# Swapping side chains on a minibinder for a cytochrome c biogenesis protein

The target is a cytochrome c-type biogenesis protein H Ig-like domain-containing protein from FCB group bacteria, possibly a single domain of it: MSPSAEQASAETAPDEAGAISGTIRLSPEFKTRVPGNAYLYLIARERADGGPPYALKRVPLPQFPYSFTMGQADVGQMFGDGIVMAEIPEMYLIARIDQDGMAMAQPGDLEGTCLQNPIAGGARNLEIVINRAY

The starting design is a 74-residue minibinder: QKLGELVMEAVLHIEAKTAKEALKKAIKKLEEEIKKEYGSVKEFYKKYEVTIWILRDSKDPKAFLAYIEIRRKQ

The binder's strands rest against a target sheet where Tyr41, Ile43 and Leu56 lie among Arg45, Arg58 and Arg96. Target loops around Gly51 and Met102 extend the site, as does a helical segment carrying Ala73 and Asp74. Each step modifies the working design, the best sequence so far. All structures and binding effects here are computed estimates that only experiments could confirm.

## Step 1: I54M + D57V

This pair is inferior to the start by the score. Binder Met54, on strand 2, settles against target Met78, which isoleucine only grazed. In the following loop, however, Val57 loses a faint contact with target Arg58, and binder Ser58 releases target Ala73 and Asp74. The loop's losses may outweigh the added packing.

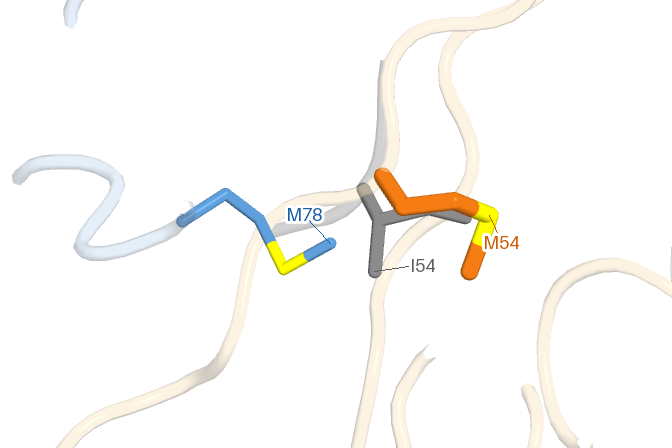
I54M beside target Met78, with the old side chain gray, the new one orange and the target residue blue. The close-ups each come from a single predicted structure, whose polar contacts are dashed; the discussion ignores those that don't recur across predictions.

## Step 2: L3Q

By the score, little changes. Binder Gln3 hydrogen-bonds to target Arg47 from a loop position that had no lasting contact. The bond brings no evident benefit, so leucine stays.

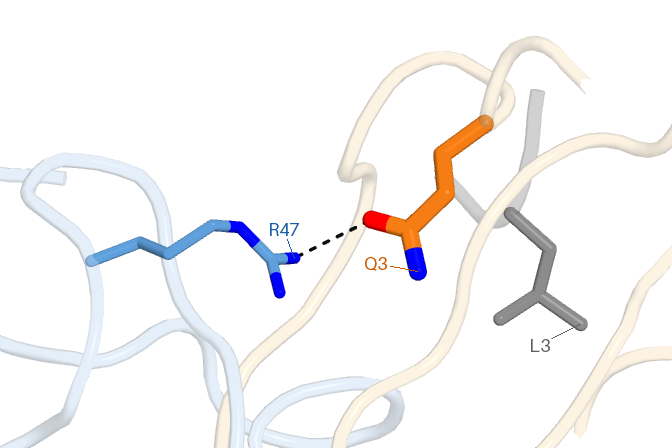
L3Q near target Arg47, with the old binder overlaid on the new pose.

## Step 3: L6K

Lysine is superior by the score and enters the working design. Where the binder's loop leucine had no regular partner, Lys6 hydrogen-bonds to the backbone of target Asp49. Binder His13 also gains a bond to target Arg58. These gains apparently outweigh placing a positive charge near target Arg45.

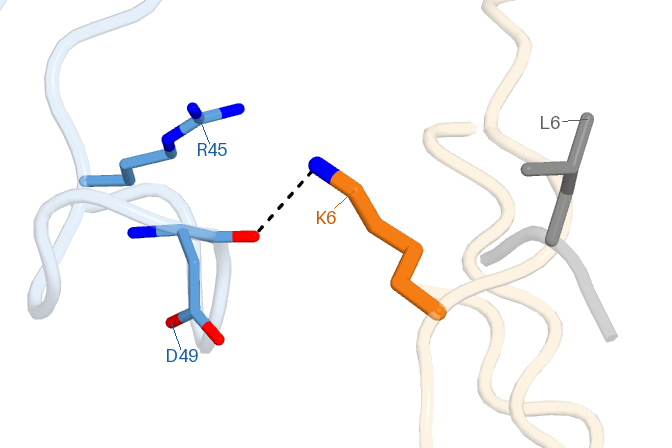
L6K with target Arg45 and Asp49, the old binder superimposed on the new pose.

## Step 4: E33H + S58Y

The result is far inferior by the score. On binder helix 1, His33 keeps the contact with target Met102 and adds a hydrogen bond to its backbone. In the binder's loop, Tyr58 still touches target Ala73 but loses serine's bond to target Asp74. That loss is a plausible cause, though either swap could be responsible.

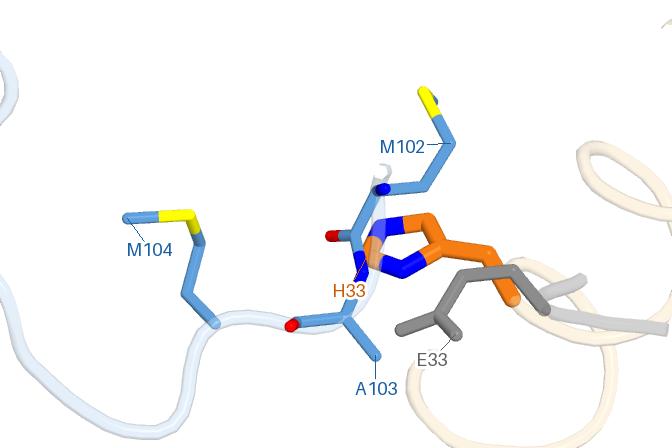
E33H alongside target Met102, Ala103 and Met104.

## Step 5: L65I + R71T

These strand 3 swaps are far inferior by the score. Binder Leu65 spans target Leu56, Lys57 and Arg58, whereas isoleucine, branching nearer the backbone, reaches only Leu56. Binder Thr71 gives up arginine's salt bridge and hydrogen bond to target Asp49, so both positions lose contact.

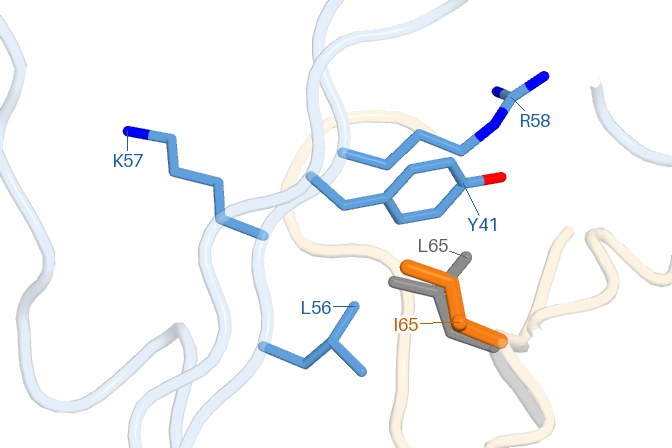
L65I facing target Tyr41, Leu56, Lys57 and Arg58.

## Step 6: K59Q + R71Y

The combination is superior by the score, and both swaps are kept. Binder Gln59 touches target Lys57 and Val59 as lysine did. Binder Tyr71 trades arginine's bonds to target Asp49 for a hydrogen bond to target Arg47, removing a like-charge pairing there. Binder Glu33 also engages target Met104. Shedding positive charge may suit this basic surface, though neither swap is tested alone.

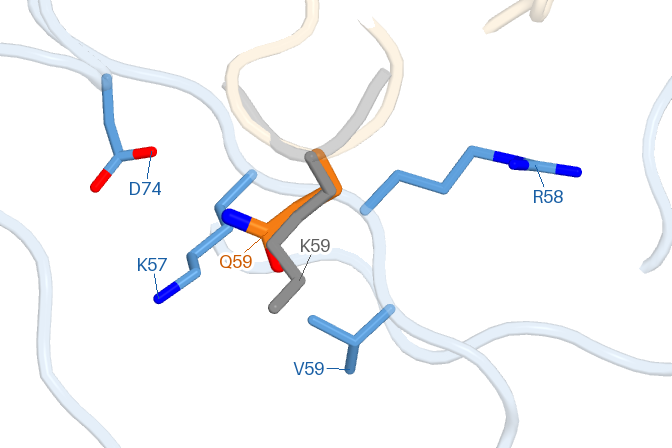
K59Q among target Lys57, Arg58, Val59 and Asp74.

## Step 7: D57L

Leucine here is far inferior by the score. Binder Asp57 only brushes target Arg58, and its replacement only brushes target Leu56, but nearby binder Gln59 loses target Lys57 and Val59. Since the Val57 variant also loses loop contacts, aspartate may help hold this loop in shape.

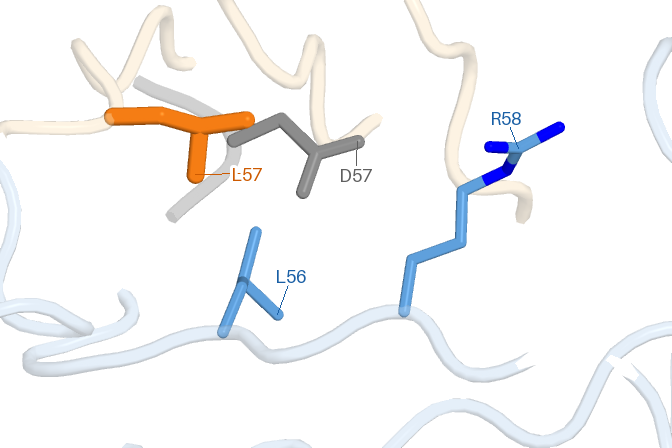
D57L near target Leu56 and Arg58.

## Step 8: Q1N + H13Y

The variant is about level with the working design by the score and is not adopted. Neither amide at binder position 1 engages the target consistently. On strand 1, Tyr13 lies against target Arg58 as histidine did, suggesting that either ring serves.

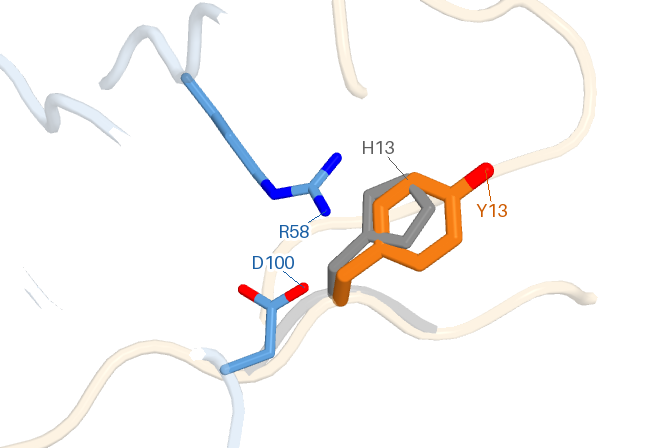
H13Y with target Arg58 and Asp100.

## Step 9: L12I

The score is essentially unmoved. On binder strand 1, isoleucine covers target Gly101 and Met102 just as leucine does, consistent with their similar size and hydrophobicity. Leu12 remains.

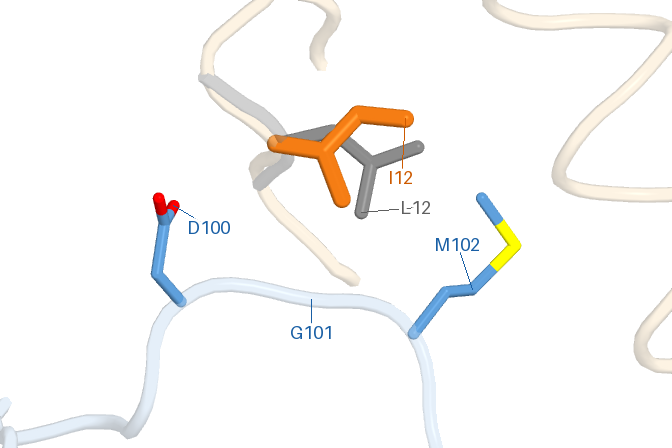
L12I beside target Asp100, Gly101 and Met102.

## Step 10: S58T + E69S

By the score, this pair is far inferior. Binder Thr58 preserves the hydrogen bond to target Asp74. On strand 3, the short Ser69 loses glutamate's contact with target Gly50 and its bond to the Gly51 backbone, while binder Tyr71 lets go of target Arg47. This points toward position 69 without clearing threonine.

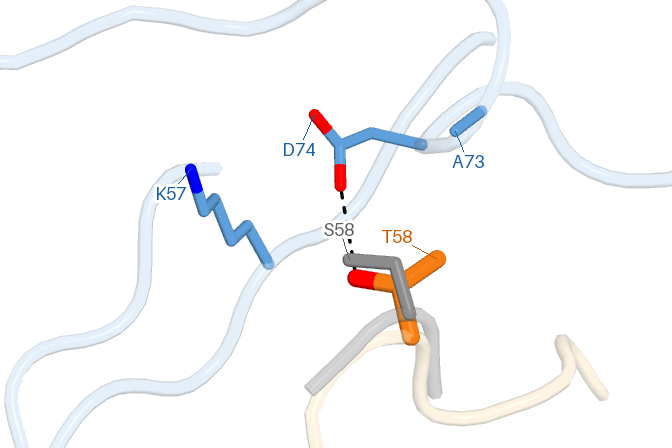
S58T near target Lys57, Ala73 and Asp74.

## Step 11: E33D + E37Q

These helix 1 swaps are superior by the score and join the working design. Both binder glutamates lay against target Met104, with Glu33 also bonding to its backbone and touching target Met102. Now the shorter Asp33 bonds to the backbone of target Ala103, and Gln37 to target Gln106.

Binder strand 1 adjusts too: Met8 meets target Tyr134, Ala10 meets target Ala103, and Glu9 exchanges its salt bridge with target Arg96 for a backbone hydrogen bond. The target loop seems to seat differently against both helix and strand.

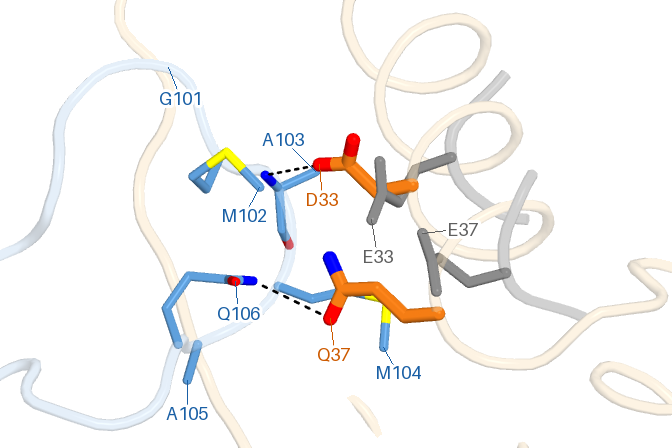
E33D + E37Q along the target loop from Gly101 to Gln106.

## Step 12: H13E + D33R

The design comes out far inferior by the score. Binder Glu13 adds a salt bridge to its contact with target Arg58, and binder Arg33 forms one with target Asp100 while touching Met102 and Met104. However, target Ala103 loses both its bond from position 33 and its contact with binder Ala10. The new charge pairs seem not to compensate for the altered fit.

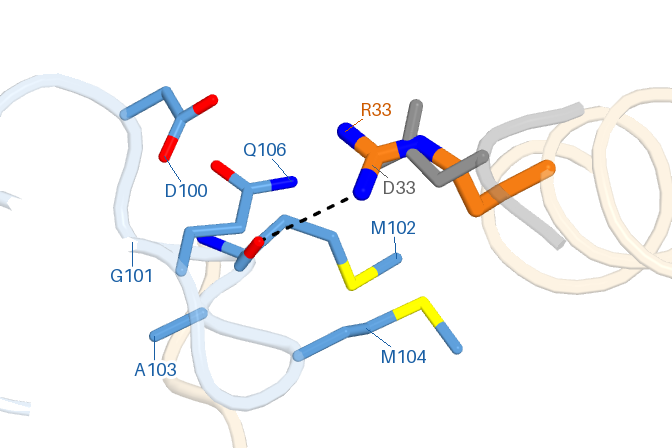
D33R beside target Asp100 through Met104, and Gln106.

## Step 13: L12F + Y71D

Together these are far inferior by the score. Binder Phe12 retains target Gly101 but loses leucine's contacts with Met102 and Ala103, perhaps because the ring fits poorly. Binder Asp71 loses tyrosine's bond to target Arg47 despite a complementary charge, possibly for lack of reach. Their separate costs are unknown.

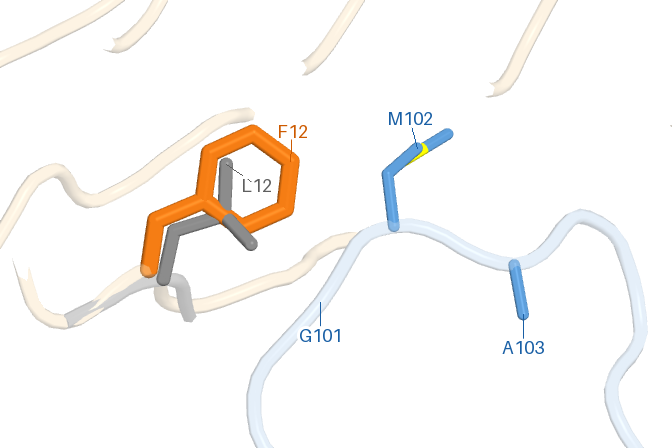
L12F with target Gly101, Met102 and Ala103.

## Step 14: L65T

Threonine is inferior by the score. It keeps target Leu56 and picks up target Tyr41 but, like isoleucine earlier, misses Lys57 and Arg58. Both replacements branch at the beta carbon, suggesting that leucine's more distant branch is what spans this target strand.

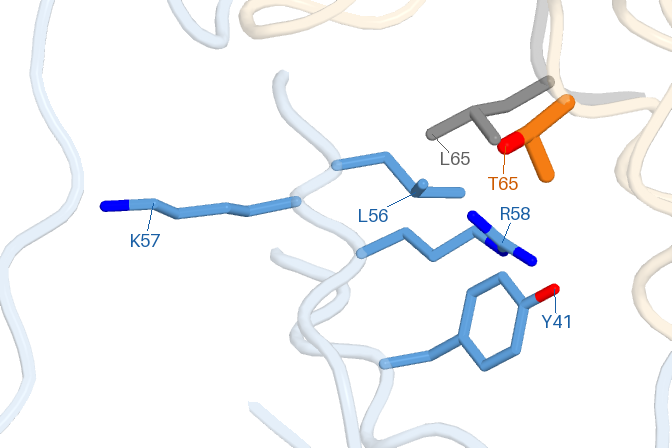
L65T opposite target Tyr41, Leu56, Lys57 and Arg58.

## Step 15: L55F

This strand 2 swap proves far inferior by the score. Binder Phe55 keeps leucine's contacts with target Ala55, Leu56 and Gly76 and adds Pro53 and Val75, so local contacts do not explain the drop. Elsewhere, binder Met8, Leu30 and Gln37 lose target Tyr134, Met104 and Gln106, respectively. The larger ring may shift the binder's seating.

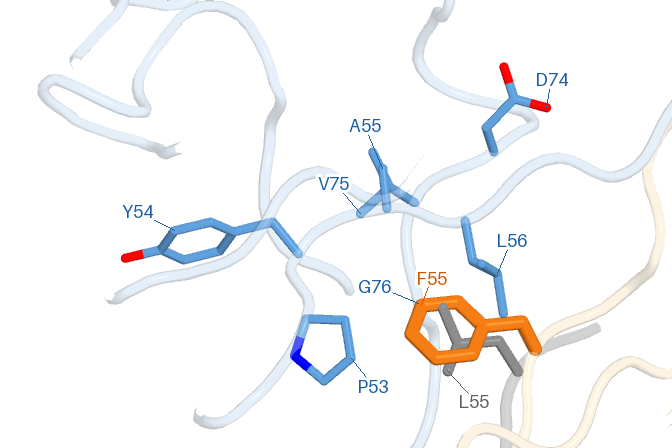
L55F amid target Pro53 through Leu56 and Asp74 through Gly76.

## Step 16: V11W + S58W

The double tryptophan is far inferior by the score. On binder strand 1, Trp11 extends valine's footprint on target Tyr41 and Leu56 to Ile43 and Pro53. Binder Trp58 bonds to the backbone of target Ala73 but abandons Asp74, and binder Ala10 and Leu30 lose target Met104. Bulk at either position could be disturbing the fit.

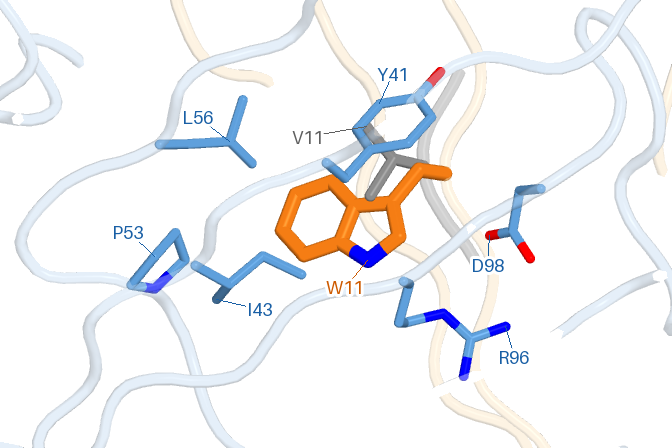
V11W with target Tyr41, Ile43, Pro53, Leu56, Arg96 and Asp98.

## Step 17: V11W + E69Q

This pairing is also far inferior by the score. Binder Gln69 retains glutamate's bond to the target Gly51 backbone. Binder Trp11 adds target Ile43, Arg96 and Asp98, while binder Glu9 trades its backbone bond to Arg96 for a salt bridge. Being common to this variant and the previous one, Trp11 is the likelier culprit, though it is not isolated.

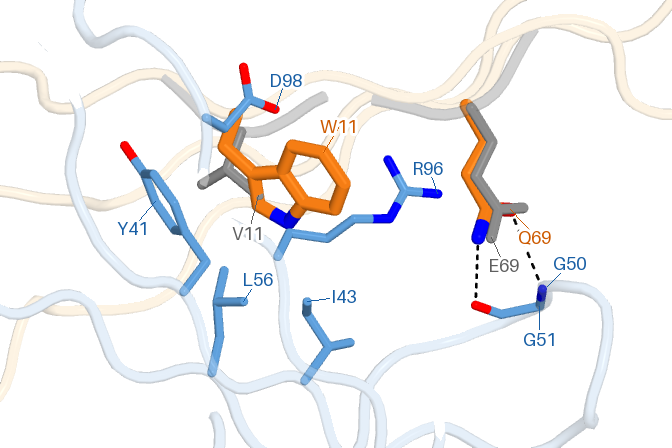
V11W + E69Q among target residues including Tyr41, Gly51, Leu56 and Arg96.

## Step 18: D33E

Restoring glutamate is inferior by the score. Binder Glu33 leans on target Met102 and Met104 instead of bonding to the Ala103 backbone, and binder Ala10 loses target Ala103 and Met104. With charge unchanged and binder Gln37 retained, this isolates a benefit of aspartate, probably its shorter length.

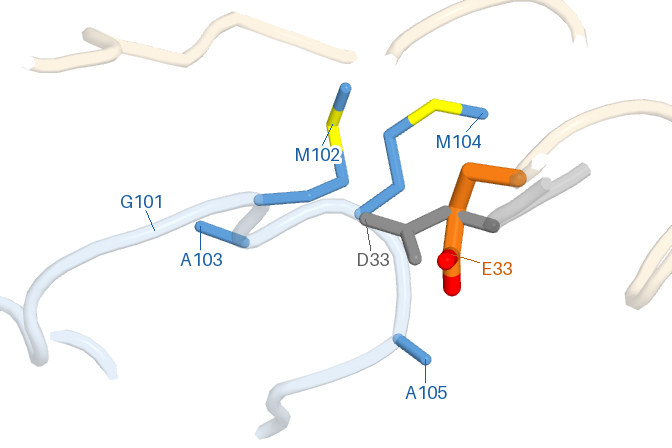
D33E along target Gly101 through Ala105.

## Step 19: L12P + Q37M

By the score, the pair is inferior. Binder Pro12 loses leucine's hold on target Gly101, Met102 and Ala103, and proline generally suits strands poorly. Binder Met37 touches target Met104 but cannot replace glutamine's bond to target Gln106. Either loss could contribute.

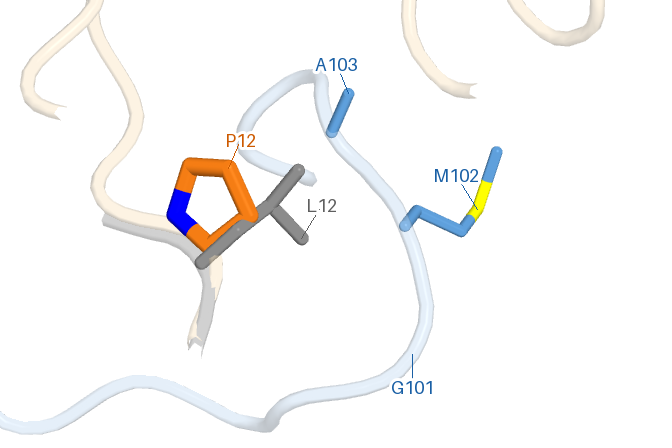
L12P near target Gly101, Met102 and Ala103.

## The design with L6K + E33D + E37Q + K59Q + R71Y

The best design comes from step 11. It is far superior to the start by the score, and its interface is predicted with confidence.

Its sequence is: QKLGEKVMEAVLHIEAKTAKEALKKAIKKLEEDIKKQYGSVKEFYKKYEVTIWILRDSQDPKAFLAYIEIYRKQ

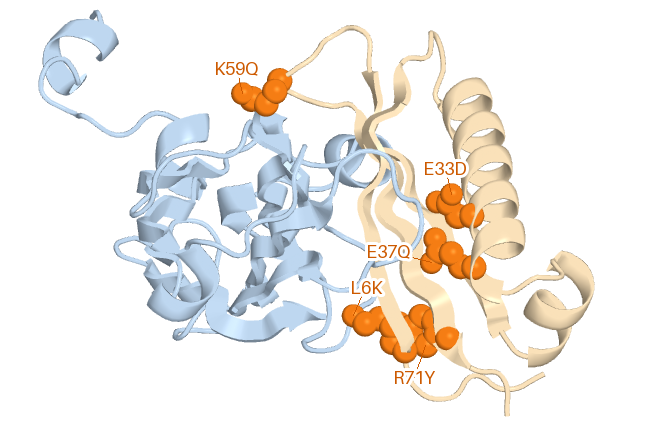
The final complex, with the target pale blue, the binder pale orange and side chains that differ from the start as orange spheres.

## What this target wants

The predictions favor modest aliphatic side chains over the target's sheet, with binder Val11, Leu55 and Leu65 around target Leu56. Binder Trp53 and Tyr67 cover target Pro53, and binder Glu9 pairs with target Arg45, although no swap tests these positions. Against the target loop from Gly101 to Gln106, the favored arrangement has an aliphatic residue at binder position 12, hydrophobic packing around target Met104, and a short Asp33 bonding to the backbone, accompanied by Gln37.

At the edges, the models prefer hydrogen-bonding side chains of suitable reach: binder Lys6, Glu69 and Tyr71 toward the target loop from Arg47 to Gly51, and binder Ser58 toward target Asp74, with Asp57 and Gln59 beside it. Of these, only Lys6 and Asp57 are supported by single swaps.

The predictions disfavor phenylalanine at binder position 55, beta-branched residues at 65, hydrophobic residues at 57, longer side chains at 33 and probably tryptophan at 11. Extra packing or a new salt bridge does not reliably improve predicted binding here, especially when contacts elsewhere are lost with it.